A glycine lies among bulky neighbours on the sheet of small ribosomal subunit protein bS6 from Chloroflexota, leaving a hollow where a side chain would otherwise stand. This protein is the target of a helical, 81-residue minibinder.

Target sequence: MDVITERIYDYEIGMIVTPDATEEELSSIIDKVNTLITDSGGSVKETDIRGVKRMLYPIKKFREGLYVFQQFSVESNKVSVINNHLNINQSVLRYLITRL

Starting binder: SKEEKRKRIIRILKLAVEVGFMKPEEAKKLLEMVKKGKLSPKELKKIIIKKLKNAFFHGEFDPEENEKKIQELLEALDELQ

Backbone model:
């Protein structure tokens, strides 16, 4: 196994959370993502909670979702940890992580 | 390296069309702008990421059917300088 120092990049998570999520559930999702980022040696730069928006197509029977965007920095090899967490969260209807 | 960059850009544009967030005629226009030096690779990357995000979050394509292609696209974009 090769140990390679990965470069730190800026990323953005866009996520759509079920409209059923309470403020506590939404805060918990965001806090867990923030903790994963900081535990990975990264830092959170910005969190933008845009609220409930209507979607063109339903996702898992929901026609609306809570839209949240977060910008952060982390080593590129740690992005998979965040992907894996978001994949298993049933309240997250969709997400996409892009490098800025 | 100029030809290598061009091949990457062609693949990126092809993936964008295949995923369904870019029309072939738009992809051709963007490629010609890059060839003419009117659009830098960095500017192209920003345009494609913006289009992908907009289409993805407005449900304009099925992300589950395109999961692998989206990942390939993001990796190719990350390699573009």
């Amino acid at each position: 196994m090769d140990v390679i120092t990965e470069r730190i990049y800026d990323y953005e998570i866009g996520m759509i959370v079920t409209p059923d999520a309470t403020e506590e559930e939404l805060s918990s999702i965001i806090d867990k993502v923030n903790t994963l980022i900081t535990d990975s040696g990264g830092s959170v730069k910005e969190t933008d909670i845009r609220g409930v928006k209507r979607m063109l197509y339903p996702i898992k029977k929901f026609r609306e979702g809570l839209y949240v965007f977060q910008q952060f920095s982390v080593e590129s090899n740690k992005v998979s940890v965040i992907n894996n967490h978001l994949n298993i969260n049933q309240s997250v209807l969709r997400y996409l992580i892009t490098r800025l | 390296s100029k030809e290598e960059k061009r091949k990457r850009i062609i693949r990126i544009l092809k993936l964008a069309v295949e995923v369904g967030f870019m029309k072939p005629e738009e992809a051709k226009k963007l490629l010609e702008m890059v060839k003419k030096g009117k659009l830098s690779p960095k500017e192209l990357k920003k345009i494609i990421i913006k289009k992908l995000k907009n289409a993805f979050f407005h449900g304009e394509f099925d992300p589950e059917e395109n999961e692998k292609k989206i990942q390939e696209l993001l990796e190719a974009l990350d390699e573009l300088q």

Every structure and binding outcome here is computed, not measured. Each variant is made from the best design so far, called the template, and compared with it. All edits are to the binder.

## Variant 1: F57H/L74M/D78Y

Binder F57 lies over that glycine, G14, and the target's I16, Y67, F69 and L96. Binder L74 grazes target L96, I97 and T98, while D78 forms a salt bridge with target R99. Consider F57H/L74M/D78Y. Does it raise, lower, or preserve predicted binding?

It lowers it, and the variant cannot be placed reliably. A more polar ring in a greasy hollow and a lost charge pair are both plausible costs, but they cannot be separated here.

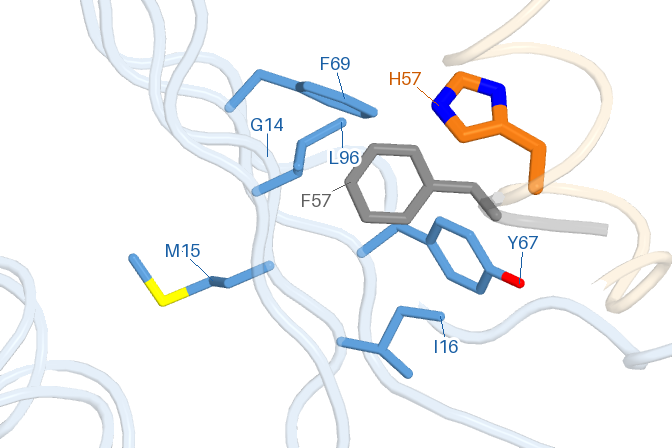
F57H, with the variant laid onto the earlier pose, near target G14, I16, Y67 and F69; old side chains are gray, new ones orange and target residues blue. Dashes in these pictures mark polar contacts in a single prediction; the text goes by what most predictions agree on, which may be fewer bonds.

## Variant 2: F56L

Binder F56, on the third helix, rests against target R94, Y95 and L96. What is the net effect on modelled binding when it becomes leucine?

A net loss, with no dependable pose. Leucine is still hydrophobic, so the ring's size or flat shape probably matters.

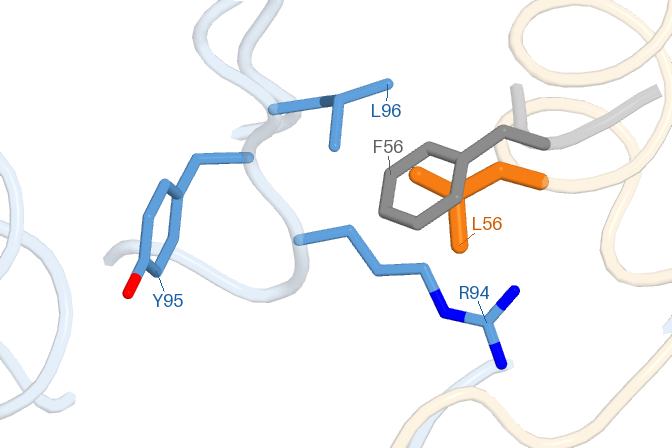
F56L beside target R94, Y95 and L96.

## Variant 3: K53L

Binder K53 pairs with target E12, and both leans on and hydrogen-bonds to target T98. Is K53L predicted to bind worse?

Yes, worse, and its position on the target becomes uncertain. Leucine can make neither polar bond, and this template may depend on them.

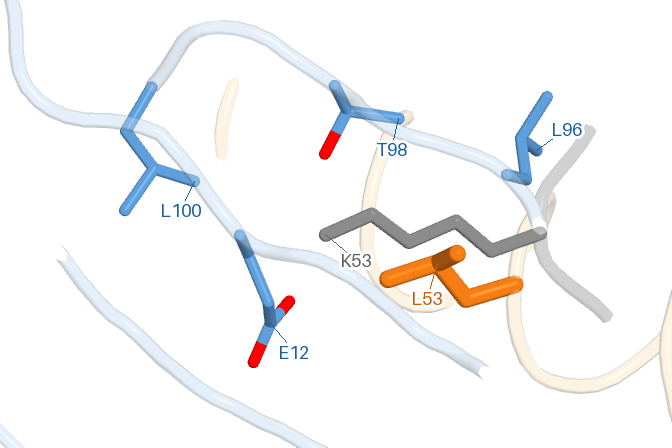
K53L near target E12, L96, T98 and L100.

## Variant 4: F61Y

Binder F61, in the loop after the third helix, only brushes target R94. Does F61Y favour predicted binding or disfavour it?

Neither, it seems. Y61 gains a hydrogen bond to R94 involving the backbone, but this peripheral contact apparently adds little. The template keeps F61.

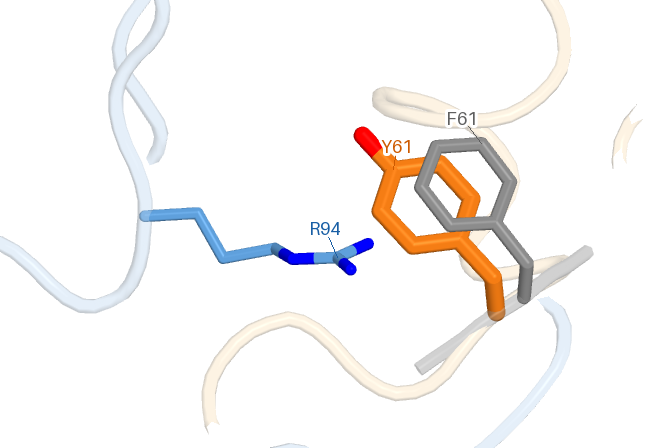
F61Y next to target R94.

## Variant 5: D78W

Binder D78, on the fourth helix, holds target R99 through a salt bridge, a backbone hydrogen bond and close contact. Consider D78W. Does computed binding rise, fall, or hold?

It falls, and no trustworthy pose emerges. Tryptophan adds bulk and removes the charge that complements arginine. Either could hurt, as with the tyrosine in variant 1.

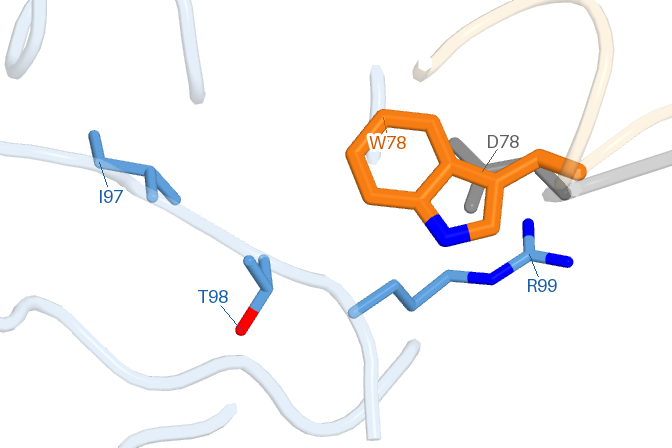
D78W near target I97, T98 and R99.

## Variant 6: I49H/F56W/P63E

Binder I49 sits against target T98, F56 against target R94 to L96, and P63 against R94. What is the net predicted effect of I49H/F56W/P63E?

A net loss in binding. Two nonpolar contacts turn polar while a ring grows, and without a reliable pose no one edit can be blamed.

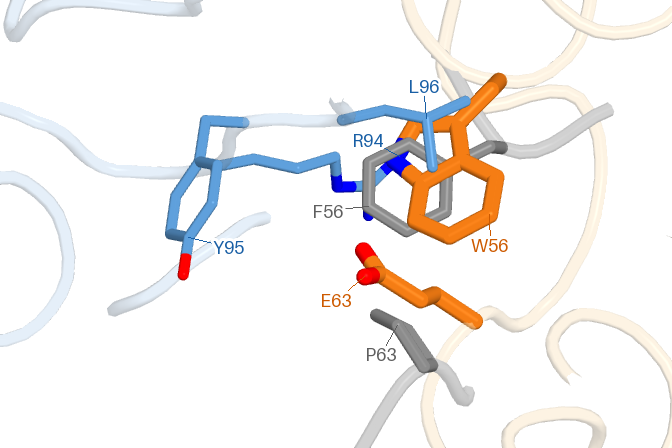
F56W and P63E near target R94, Y95 and L96.

## Variant 7: K45R

Binder K45, on the third helix, lies close to the likewise positive target R99. Is K45R expected to bind worse?

No, better. The like charges remain close, but R45 now lies against R99 and hydrogen-bonds to its backbone. Arginine's broad, flat tip offers more surface and more hydrogen-bond donors than lysine's, which probably explains the gain. K45R joins the template.

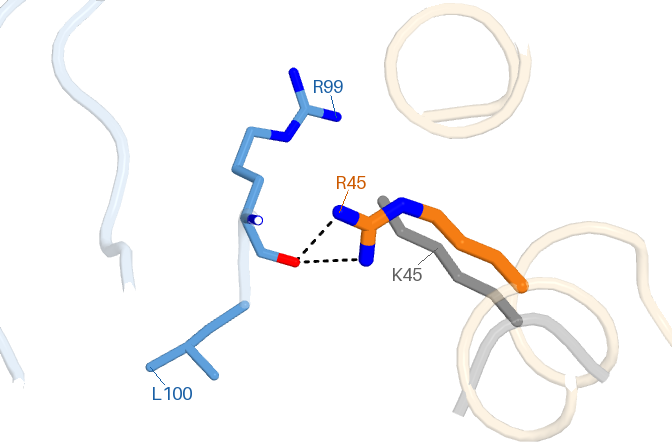
K45R beside target R99 and L100.

## Variant 8: F57S/P63M/Q81A

Binder F57 covers the G14 hollow and makes a backbone hydrogen bond to target Y67. P63 touches target R94, and the terminal Q81 skims target R99. Does F57S/P63M/Q81A favour modelled binding or disfavour it?

It favours it, and the binder shifts. S57 only grazes target R50, K53, Y67 and F69, while binder F56 loses its packing with R94 and takes over contact with G14, I16 and F69. M63 reaches target I16, I59 and R94, and A81 makes a backbone hydrogen bond to R99.

Shrinking one ring may let its neighbour settle into the hollow, although no edit is tested alone. All three are carried forward.

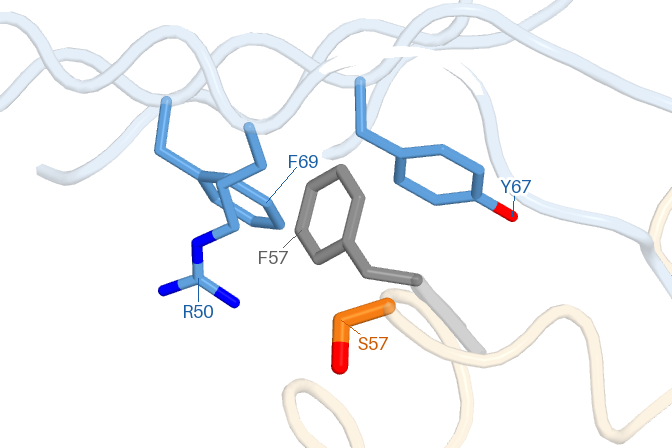
F57S, with the old binder laid onto the new pose, near target R50, Y67 and F69.

## Variant 9: M63H

Binder M63 nestles among target I16, I59 and R94. Consider M63H. Is predicted binding raised, lowered, or preserved?

It is preserved. Histidine touches the same residues, suggesting that this loop position tolerates different chemistry. Binder I49 loses its contact with target T98, and binder G59 its backbone bond with target Y57, at no evident net cost. M63 stays.

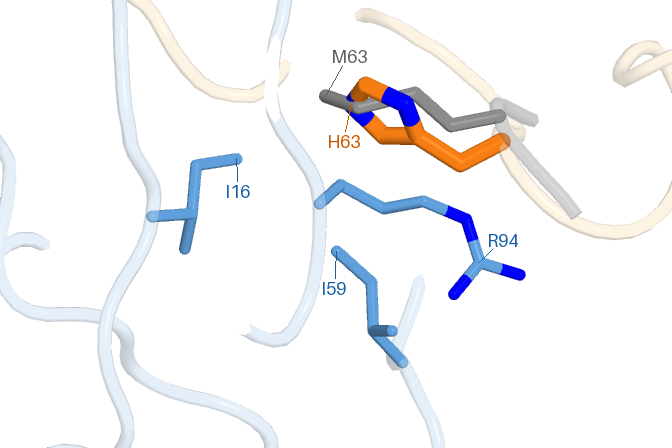
M63H among target I16, I59 and R94.

## Variant 10: F56L

In the shifted pose, binder F56 contacts target G14, I16, F69, Y95 and L96, with a backbone hydrogen bond to Y67. What is the net effect of F56L on computed binding now?

A large loss, leaving no credible pose. With F57 gone, F56 is the ring that fills the hollow, and leucine is probably too small to replace it.

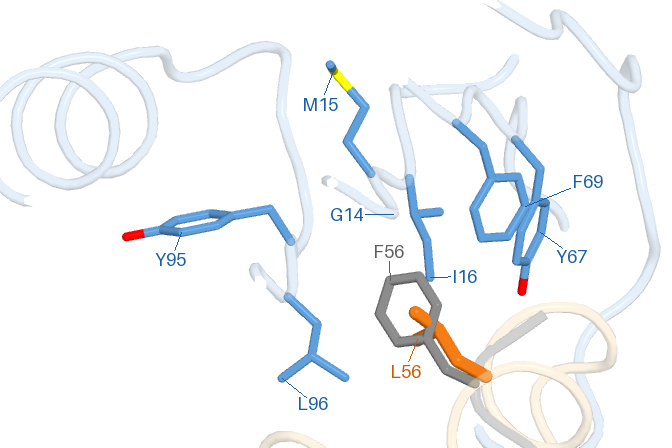
F56L near target G14, I16, Y67, F69 and L96.

## Variant 11: F61L

Binder F61 now makes only glancing contact with target Y57. Is F61L predicted to bind worse?

No, better. L61 is just as marginal to the interface, so its own contacts do not explain the gain. Elsewhere, binder F56 settles against target Y67, while G59 loses its backbone bond with target Y57 and M63 leaves target I16. A small adjustment of the loop may help seat the ring. F61L enters the template.

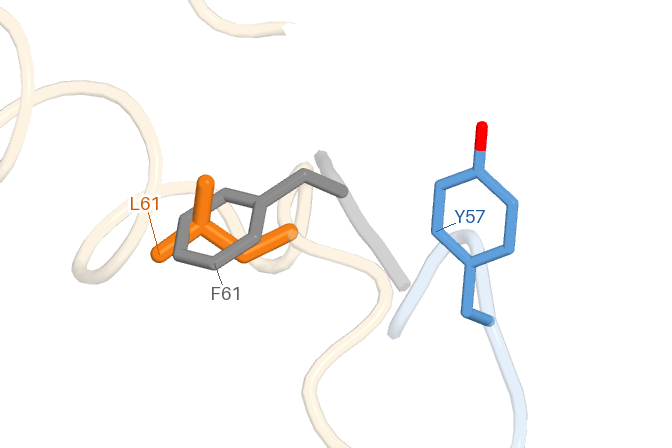
F61L next to target Y57.

## Variant 12: H58N

Binder H58, at the end of the third helix, scarcely meets target R54. Does H58N favour predicted binding or disfavour it?

Neither, it seems. Asparagine is equally detached from R54, and a new salt bridge between binder E64 and target R94 brings no clear benefit. The template keeps H58.

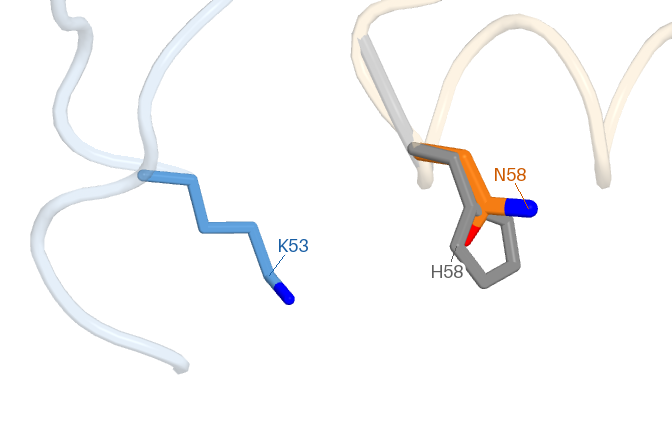
H58N near the target's K53.

## Variant 13: K53E

Binder K53 still pairs with target E12 and rests on target T98. Consider the charge reversal K53E. Does it raise, lower, or preserve modelled binding?

It preserves it, even though both contacts go and E53 puts a negative charge near E12. The salt bridge appears dispensable in this pose, perhaps because the F56 ring now secures the helix. K53 is retained.

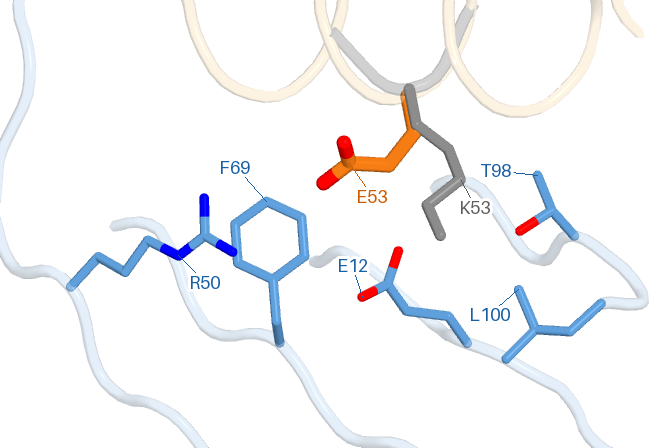
K53E near target E12, R50, F69 and T98.

## Variant 14: F56D

Binder F56 is surrounded by target G14, I16, Y67, F69, Y95 and L96. What is the net predicted effect of making it aspartate?

A large loss in binding. D56 forms a salt bridge with target R94 but keeps only L96 of its old neighbours. Binder E67 loses its own bridge to R94, and L74 parts from L96, though binder K53 gains target L100. A charge pair at the rim apparently cannot pay for an emptied hydrophobic hollow.

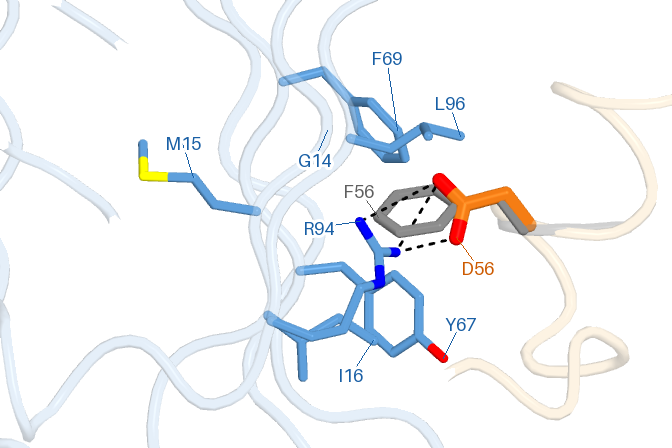
F56D near target G14, I16, F69, R94 and L96.

## Variant 15: R45K/K53E/F56L

Binder R45 lies along target R99, K53 pairs with target E12, and F56 fills the hollow. Is R45K/K53E/F56L expected to bind worse?

Yes, far worse. K45 keeps the hydrogen bond to R99's backbone but not the packing, and E53 faces E12's like charge. L56 retains G14, F69 and L96 but misses I16, Y67 and Y95. New salt bridges, from binder E64 to R94 and D78 to R99, do not compensate.

Since K53E alone is neutral and F56L alone is costly in earlier templates, the lost ring is the main suspect. Reverting R45 may add to the damage.

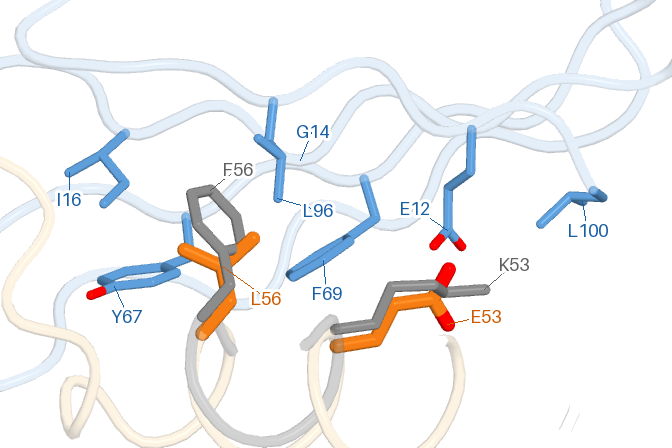
F56L and K53E near target E12, G14, I16, F69 and L96.

## Variant 16: I49A/F56W/L61A

Binder I49 leans on target T98, F56 occupies the hollow, and L61 brushes target Y57. Does I49A/F56W/L61A favour computed binding or disfavour it?

It strongly disfavours it. W56 keeps the old ring's neighbours and adds target M15 and R94, but A49 hardly reaches T98, and A61 stays peripheral. Binder R45 and K46 pick up target L100, while binder K53 leaves T98 and nears the positive target R50. Binder S57 parts from target F69, and G59 loses a backbone bond with target L56.

The larger ring may nudge the helix out of place, or the alanines may remove support. Either way, a more extensive contact at one position does not guarantee a better interface.

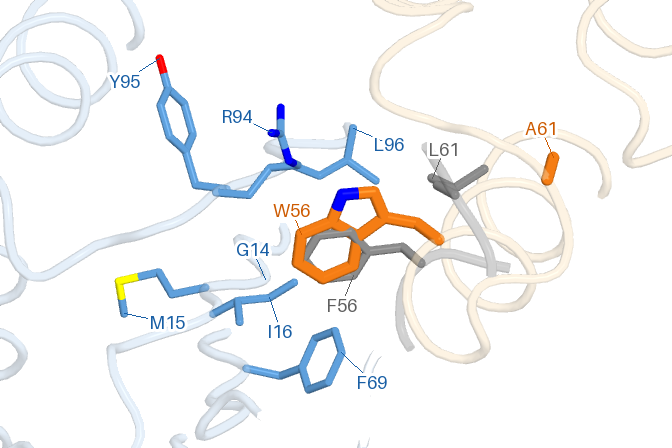
F56W and L61A, with target G14, M15, I16, F69 and R94.

## Variant 17: K53L

Binder K53 bridges to target E12 and lies against target T98. Consider K53L in this template. Does it raise, lower, or preserve predicted binding?

It preserves it. Leucine keeps the T98 contact and gives up the salt bridge. The same edit is harmful in variant 3, so the lysine's value seems to depend on the rest of the interface. The template is unchanged.

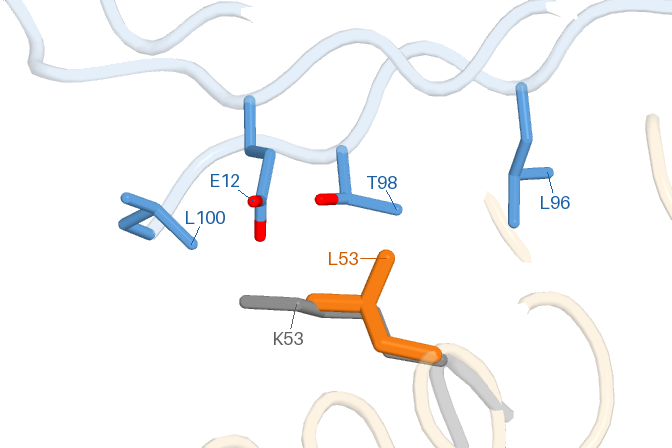
K53L beside target E12, L96, T98 and L100.

## What the predictions favour

The best design is variant 11, which carries K45R/F57S/F61L/P63M/Q81A. It is predicted to bind far better than the start, with a confidently modelled interface.

Final binder: SKEEKRKRIIRILKLAVEVGFMKPEEAKKLLEMVKKGKLSPKELRKIIIKKLKNAFSHGELDMEENEKKIQELLEALDELA

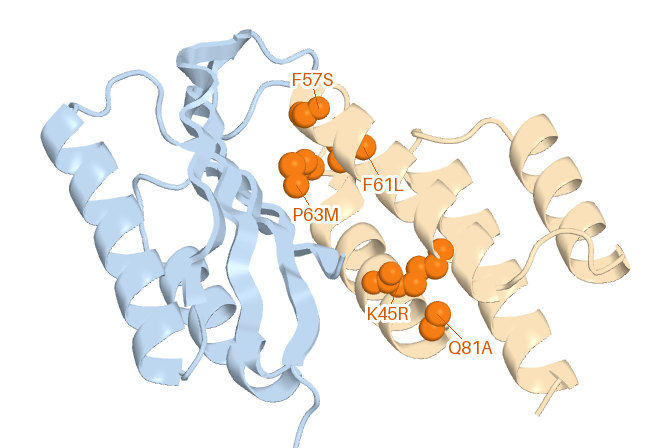
The final complex, with the target pale blue, the binder pale orange and side chains that differ from the start as orange spheres.

Above all, the predictions favour phenylalanine at binder position 56, seated over target G14 among I16, Y67, F69, Y95 and L96. A small serine sits beside it at 57, a benefit seen only together with M63 and A81. Binder L52 and L74 extend the hydrophobic contact over target L96, and I49 covers T98.

At the edges, the models prefer arginine to lysine at binder position 45, against target R99 and its backbone, and leucine to phenylalanine at 61, probably for indirect reasons. Binder residues 59 to 64 meet the target's L56 to K60 loop, while binder E67 pairs with target R94. In the shifted pose, binder positions 53, 58 and 63 tolerate the substitutions tried.

The clearest thing to avoid is replacing F56: leucine and aspartate each weaken predicted binding, and tryptophan appears only in losing combinations. A bulky ring at 78 is also disfavoured, at least in the starting pose. Extra salt bridges around the rim are not predicted to make up for a poorly filled hollow.